The target is the protein component of ribonuclease P from Bacillales, part of the enzyme that trims the 5′ ends of precursor tRNAs. Its binding site combines an exposed strand edge, neighboring hydrophobic patches and a rim of positively charged side chains.

Target sequence: MKKEHRLRKNEDFQTVFKHGKSVANRQFVVYTFDRNDQDPSRFGLSISKKIGNAVTRNRIKRLVKEVIRHQLDHLPLGQDVVIIARKPVATMDFHDVNKSIHHVFRVAGLMNRNVRQSRS

Starting design, an 87-residue minibinder: NIIEKATELVLKLKKIKEGEISGVSYEDVKKQIEKMFSEKPFFAILVEIEGKYYLFVNGKLYEIEAKDFMEAQEIMLDIMDEIEKNQ

Co-folded model of the target and the binder:
């Protein structure tokens, strides 16, 4: 995932937590904050140590980052998004993570019109 | 989208309760709204409107008392955990 799409500063994470919207499904909690600008959306990932060891957490990080990378063209601009993996994610593969992220992003209002227009 | 509709629909319920919209039943409209948020896989949404917090969890609307967004979030997750425990 390119540097321009990474939420990295602790200050920016705190802004999202404090002023953002929150949605959740069984696998993920998502906080969103509308910066109200035209810059690229940024994504931060938080994985509790309760979910698994470092190997498992790094695997989950890679899976989620890859899913987001595939969806970037369908996501809006100007959003700061924090994604928190819940316990069930520890045993999920790419397909399951992709499906769950798509679902929670849709609920969060992050999926744009082009995805919906593909219904023909 | 669903989250944009959540705020709009809670505001509509408040107006019905306060008598600003007539000719409709509060309970009927609430049922319709809850049905819209009752899908699988289940999800939860937290919204703040005029300093008050509202949750949609598994298609049920909760009006909650919380001092800030983080407390409201904790309540939402607690409700989700309870539902998930009972499957």
């Amino acid at each position: 995932m390119k540097k321009e799409h990474r939420l990295r500063k602790n200050e920016d994470f705190q802004t999202v937590f404090k002023h953002g919207k929150s949605v959740a499904n069984r696998q993920f909690v998502v906080y969103t904050f509308d910066r109200n600008d035209q810059d690229p959306s940024r994504f931060g990932l938080s994985i509790s140590k309760k979910i698994g060891n470092a190997v498992t957490r790094n695997r989950i990080k890679r899976l989620v980052k890859e899913v987001i990378r595939h969806q970037l063209d369908h996501l809006p601009l100007g959003q700061d998004v924090v994604i928190i993996a819940r316990k069930p994610v520890a045993t999920m593969d790419f397909h399951d993570v992709n499906k769950s992220i798509h679902h929670v992003f849709r609920v969060a209002g992050l999926m744009n019109r082009n995805v919906r227009q593909s219904r023909s | 989208n669903i989250i944009e509709k959540a705020t709009e629909l809670v505001l509509k319920l408040k107006k019905i309760k306060e008598g600003e919209i007539s000719g409709v039943s509060y309970e009927d409209v609430k049922k319709q709204i809850e049905k819209m948020f009752s899908e699988k896989p289940f999800f939860a949404i937290l919204v703040e409107i005029e300093g008050k917090y509202y949750l949609f969890v598994n298609g049920k609307l909760y009006e909650i008392e919380a001092k800030d967004f983080m407390e409201a979030q904790e309540i939402m997750l607690d409700i989700m955990d309870e539902i998930e425990k009972n499957q």

All structures and binding effects described here are computed predictions, not laboratory measurements.

Problem: Binder loop residue E39 forms a salt bridge with target R106. What does E39W do?

Solution: It scores below the starting design, which is kept. The model cannot place this binder reliably, but a likely cost is the salt bridge, which neutral tryptophan cannot form.

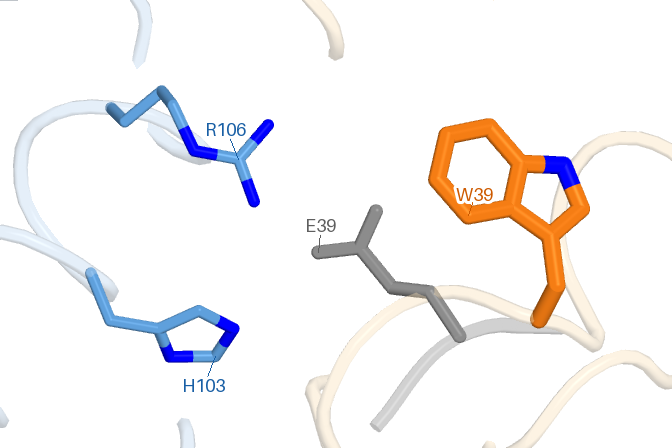
E39W overlaid on the earlier pose, with the old side chain gray, the new one orange and target H103 and R106 blue. Dashes in these pictures mark polar contacts in a single prediction; the text counts only contacts that most of the models share.

Problem: I45, on the binder's first strand, rests against target V107. How does I45E fare?

Solution: It is predicted to destabilize the complex greatly and is dropped. No dependable pose emerges. Burying a carboxylate against valine probably strips away its water without supplying a polar partner.

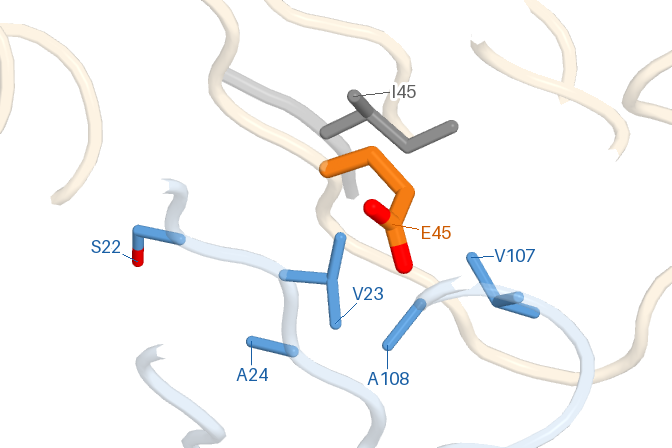
I45E overlaid on the earlier pose, near target V23, V107 and A108.

Problem: Binder loop residue F43 also lies against target V107. What follows from F43W?

Solution: The design scores far below the start and is set aside. Its contacts are uncertain, though the larger indole may not fit the space that holds a phenyl ring.

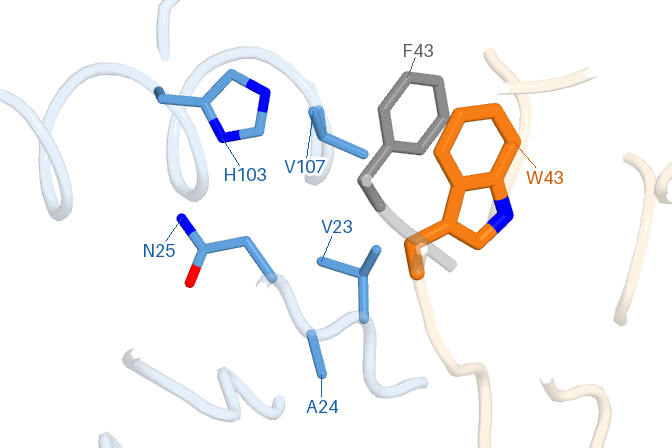
F43W beside target V23, H103 and V107.

Problem: Q73, in the binder's third helix, hydrogen-bonds to target S22 and Y31 and leans on the Y31 ring. What is the effect of Q73Y?

Solution: It is computed to be unfavorable and is not kept. Tyrosine contacts target V29 and Y31, and binder Q87 gains a hydrogen bond to target R26. These apparently do not compensate for the added bulk or the loss of glutamine's hydrogen bonds.

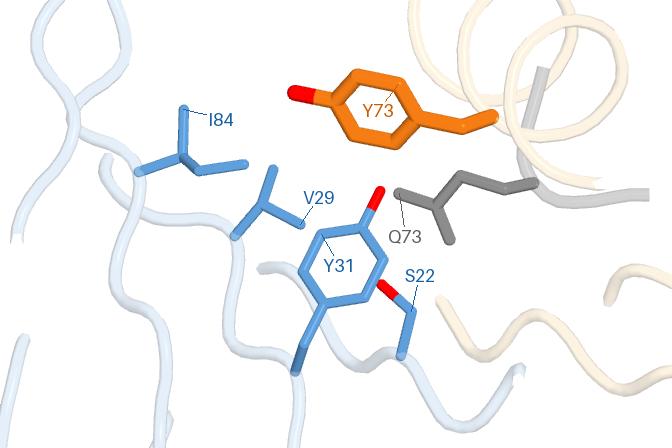
Q73Y with target S22, V29 and Y31.

Problem: I3, in the binder's first helix, nestles against target K21, V23 and A108. What happens with I3D?

Solution: The design scores about level with the start, which remains the best design so far. Aspartate trades the hydrophobic contacts for a salt bridge with target K21, seemingly an even exchange.

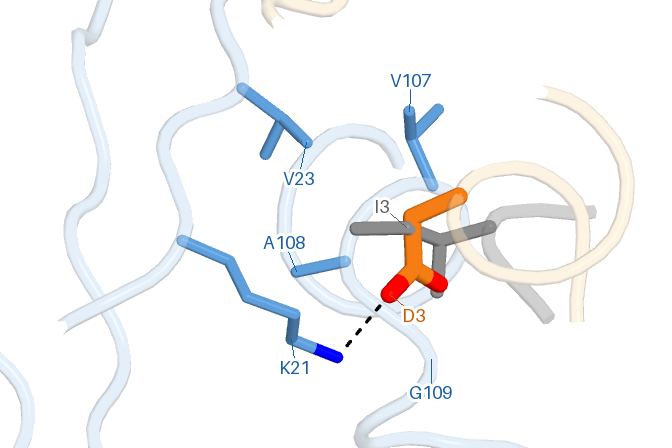
I3D near target K21, V23 and A108.

Problem: Binder P41 sits against target H103 and hydrogen-bonds to it through the backbone, while binder F42 grazes target N25 and H103. How does P41L/F42K compare?

Solution: It is far less likely to bind, by the model, and is discarded. Its placement is unresolved. Losing proline may loosen the loop, and lysine brings positive charge toward a basic surface, but their effects cannot be separated.

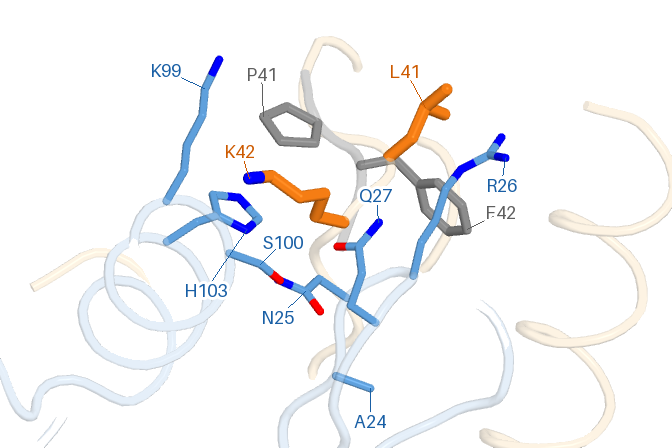
P41L/F42K overlaid on the earlier pose, near target N25, R26 and H103.

Problem: The binder's F43 ring contacts target V107. What does F43N do?

Solution: It is computed to be highly unfavorable, so F43 stays. There is no trustworthy pose to inspect, but small, polar asparagine is presumably a poor cover for a hydrophobic patch.

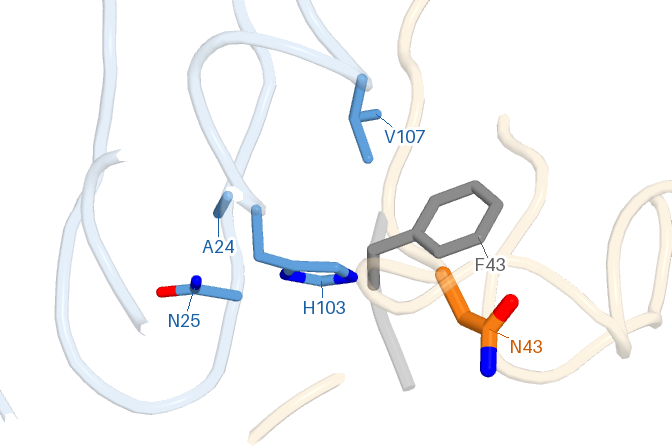
F43N overlaid on the earlier pose, beside target H103 and V107.

Problem: Binder I3 touches target K21, V23 and A108, and binder Q73 hydrogen-bonds to target S22 and Y31. What comes of I3S/Q73F?

Solution: The pair scores below the start and is dropped. S3 makes a backbone hydrogen bond with target V107, F73 meets target V29 and Y31, and binder Q87 gains a hydrogen bond to target R26. The resemblance to Q73Y suggests that an aromatic ring suits position 73 poorly, although I3S may contribute.

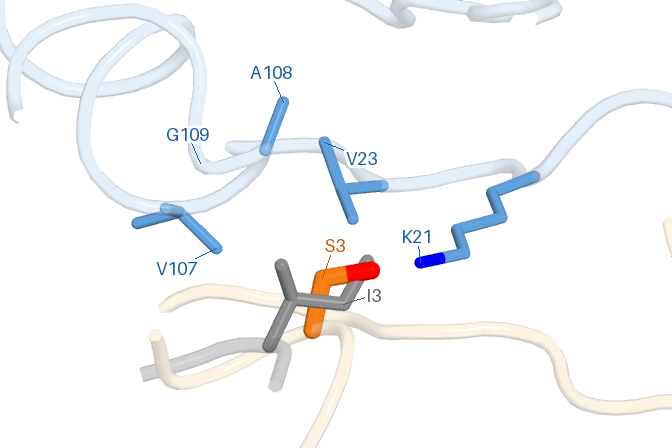
I3S with target K21, V23 and V107.

Problem: Binder N1 only brushes target G109, and binder I2 has no lasting target contact. What is the result of N1S/I2L?

Solution: It scores above the start and becomes the best design so far, so both replacements carry forward. S1 still brushes target G109, and L2 lightly touches target V107. Such faint contacts do not explain the gain.

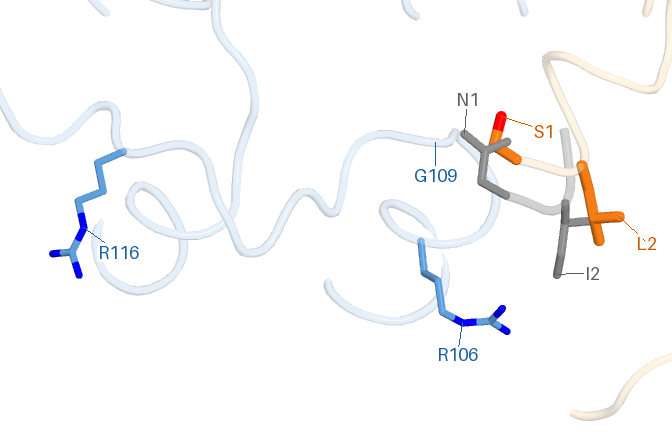
N1S/I2L near target R106, G109 and R116.

Problem: Binder F43 covers target V107. Binder E84, in the third helix, now lies along target R26 and forms salt bridges with it and target R86. How does F43L/E84Y fare?

Solution: It is predicted to destabilize the complex severely and is rejected. The model settles on no clear arrangement. Leucine removes a ring whose earlier replacements fare badly, and tyrosine cannot form the salt bridges, so either could be responsible.

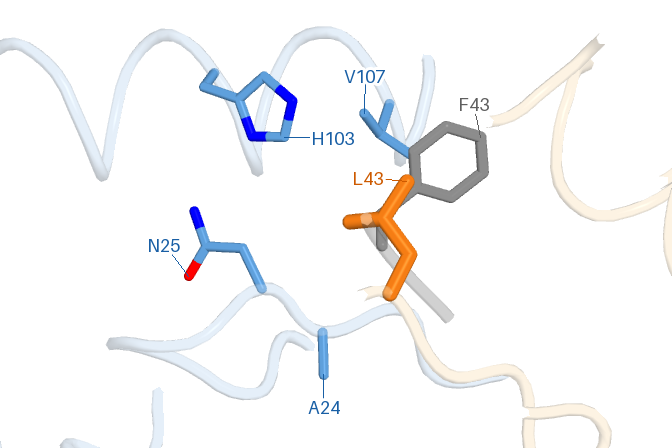
F43L with target A24, H103 and V107.

Problem: In the best design so far, binder F42 rests on target R26. What does F42Q change?

Solution: The design is less likely to bind, by the model, and F42 stays. Glutamine only skims target N25, R26 and H103. A flat ring probably offers the arginine a better surface to lie against.

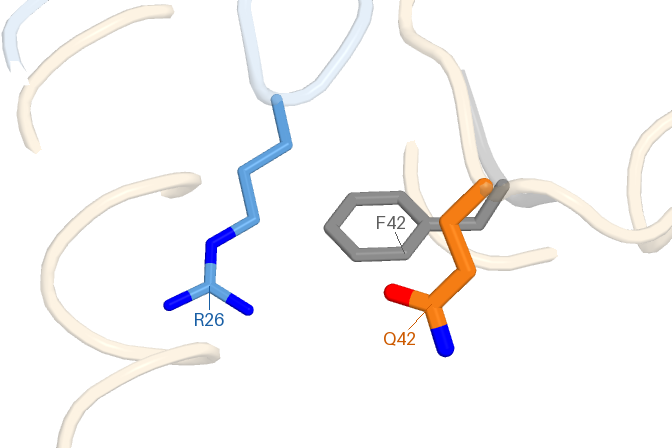
F42Q beside target R26.

Problem: Binder I3 contacts target K21, V23 and A108, while M80, in the binder's third helix, contacts target A24 and N25. What happens with I3D/M80L?

Solution: It scores far below the best design so far and is not kept. Its contacts cannot be read reliably. Since I3D alone changes little in the starting design, suspicion falls on branched leucine replacing flexible methionine. However, M80L is not tested alone, and position 3 now has different neighbors.

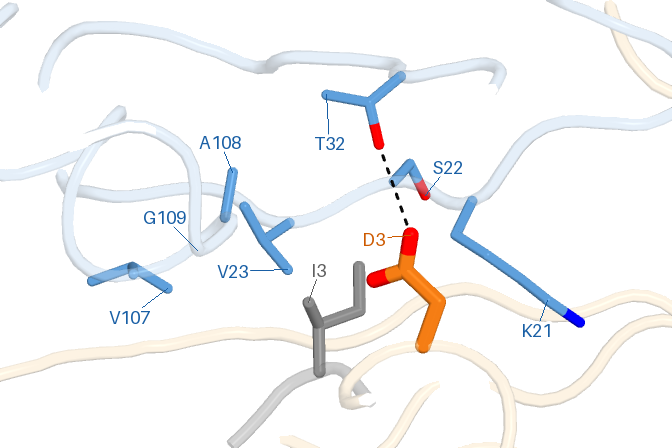
I3D among target K21, V23, V107 and A108.

Problem: In the binder's third helix, L77 touches target V29, and E84 pairs with target R26 and R86. What is the effect of L77E/E84I?

Solution: It is predicted to stabilize the complex, and both replacements join N1S/I2L. E77 keeps the contact with target V29 and takes over the salt bridge to target R86, while binder I84 lies against target R26. Binder F69 shifts from target S22 to F17, and binder M76 gains contact with target A24. Moving the charge may preserve pairing while allowing better packing, but neither replacement can be credited alone.

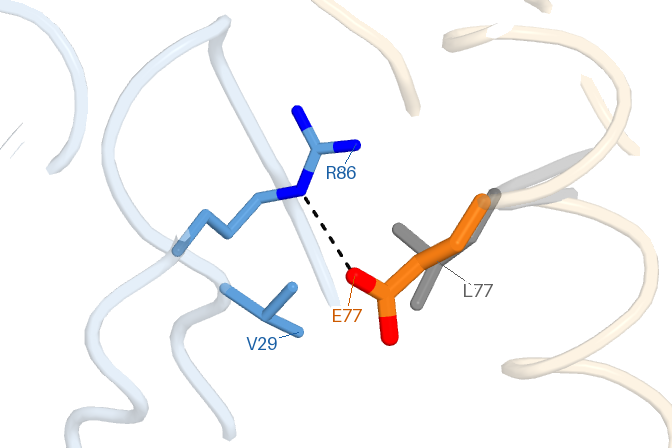
L77E with target V29 and R86.

Problem: Binder Q73 now touches target V29 and Y31, hydrogen-bonding to the latter, and binder I84 contacts target R26. How does Q73N/I84L compare?

Solution: It is computed to be roughly neutral and is not adopted. N73 hydrogen-bonds to target S22 and touches target Y31, L84 retains target R26, and binder F69 adds contacts with target G20, K21 and S22. Keeping an amide and a hydrophobic side chain seems to preserve both roles.

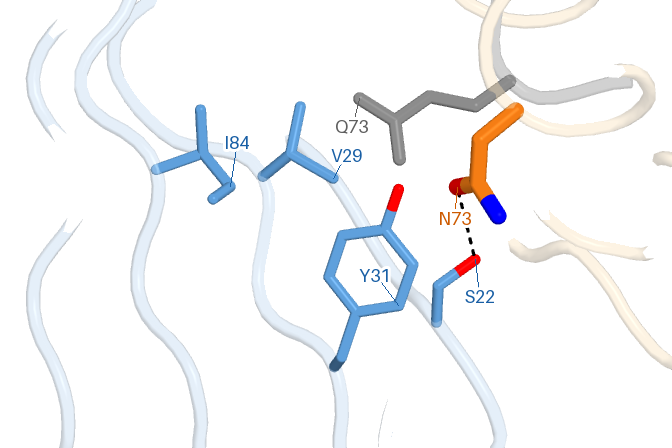
Q73N near target S22, V29 and Y31.

Problem: E4, in the binder's first helix, makes glancing contact with target K21, and binder F42 leans on target R26. What follows from E4Q/F42Q?

Solution: The design is far less likely to bind, by the model, and is dropped. No reliable pose is found. F42Q alone is unfavorable in an earlier design, and removing a negative charge near target K21 may deepen the loss.

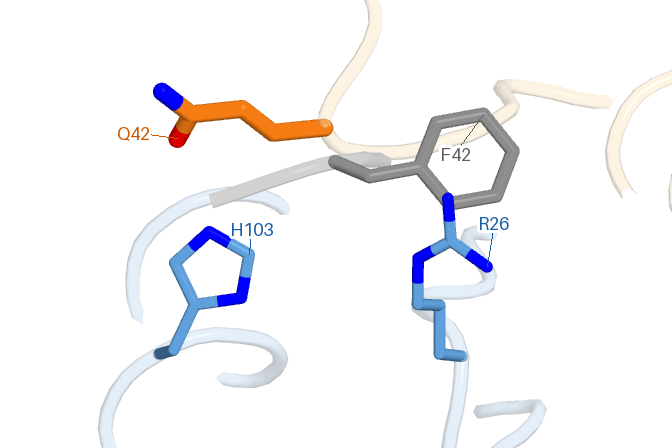
F42Q with target R26 and H103.

Problem: Binder F42 contacts target R26. Binder strand residue L46 sits against target S22, and their backbones share a hydrogen bond. What does F42M/L46D do?

Solution: It is computed to be strongly unfavorable, and neither replacement stays. The binding geometry is uncertain. Aspartate is a poor strand former and may disturb the backbone pairing, while losing the F42 ring could also matter.

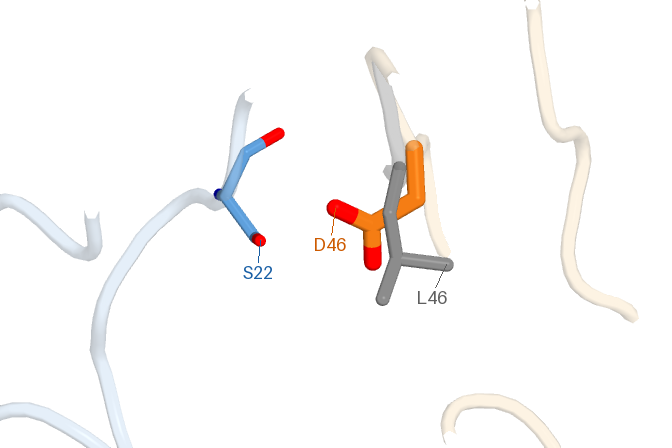
L46D overlaid on the earlier pose, beside target S22.

Problem: Binder P41 touches and hydrogen-bonds to target H103, and M76, in the binder's third helix, lies over target A24 and V29. What comes of P41T/M76I?

Solution: It scores far below the best design so far and is discarded. The model cannot position it with confidence. Threonine lacks proline's rigidity, and isoleucine branches close to the helix backbone, so either could spoil the fit.

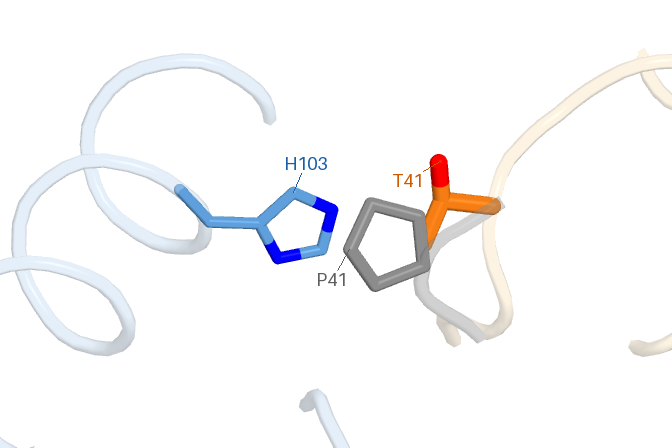
P41T beside target H103.

Problem: F69, in the binder's third helix, rests against target F17 and Y31. How does F69H fare?

Solution: It is computed to be favorable and is carried forward. Histidine touches the same target rings, so the contacts alone do not explain the gain. A smaller, more polar ring may suit these surroundings better.

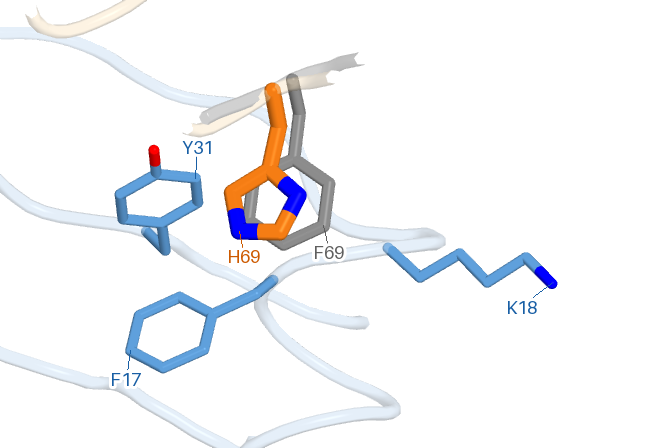
F69H with target F17, K18 and Y31.

Problem: Binder I3 contacts target K21, V23 and A108, and binder H69 contacts target F17 and Y31. What is the result of I3L/H69F?

Solution: It is predicted to destabilize the complex greatly and is not kept. L3 retains the old contacts and adds a backbone hydrogen bond with target V107. F69 touches target K18 as well as F17 and Y31, while binder Q73 loses target V29. Undoing F69H probably accounts for part of the loss, but the contacts do not explain its size.

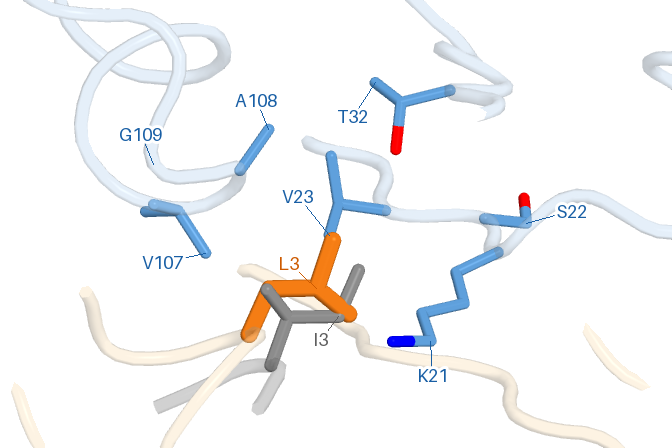
I3L near target K21, V23, V107 and A108.

The best design overall carries N1S/I2L/F69H/L77E/E84I. It scores far above the start, and its interface is predicted with confidence.

Final sequence: SLIEKATELVLKLKKIKEGEISGVSYEDVKKQIEKMFSEKPFFAILVEIEGKYYLFVNGKLYEIEAKDHMEAQEIMEDIMDEIIKNQ

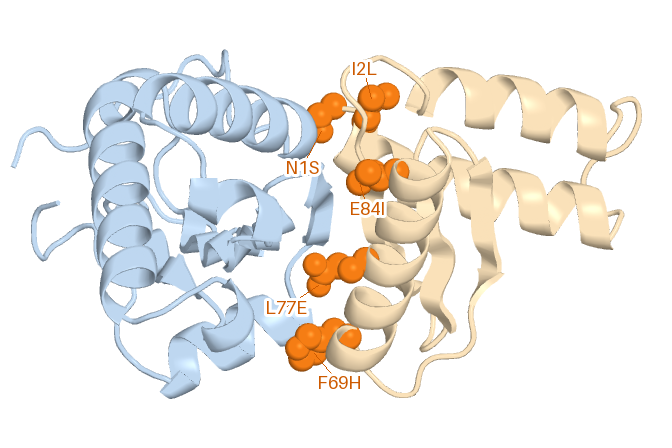
The final complex, with the target pale blue, the binder pale orange and the side chains that differ from the start as orange spheres.

The predictions favor a binder that pairs with the target's strand edge, here through the backbones of binder A44 and L46 with target A24 and S22. Beside this pairing, binder F43 and I45 cover target V107, with phenylalanine preferred at 43 and a hydrophobic side chain at 45. The binder loop does best with an acid at 39 for target R106 and a ring at 42 for target R26. Proline at 41, against target H103, also appears worth keeping.

Along the binder's third helix, the favored pattern is histidine at 69 against target F17 and Y31, a hydrogen-bonding amide at 73, acids at 77 and 81 facing target R86, and an aliphatic side chain at 84 against target R26. Binder M76 and M80 cover target A24, although the case for keeping them, as for P41 and L46, rests on paired replacements. At the binder's N-terminus, S1 and L2 are favored together, and I3 contacts target K21, V23 and A108.

The predictions argue against burying an acid at binder position 45, making 43 larger or polar, putting glutamine at 42, or placing an aromatic ring at 39 or 73. On this basic target, negative charge appears useful where it can reach an arginine or lysine, while the hydrophobic center calls for closely fitted nonpolar side chains.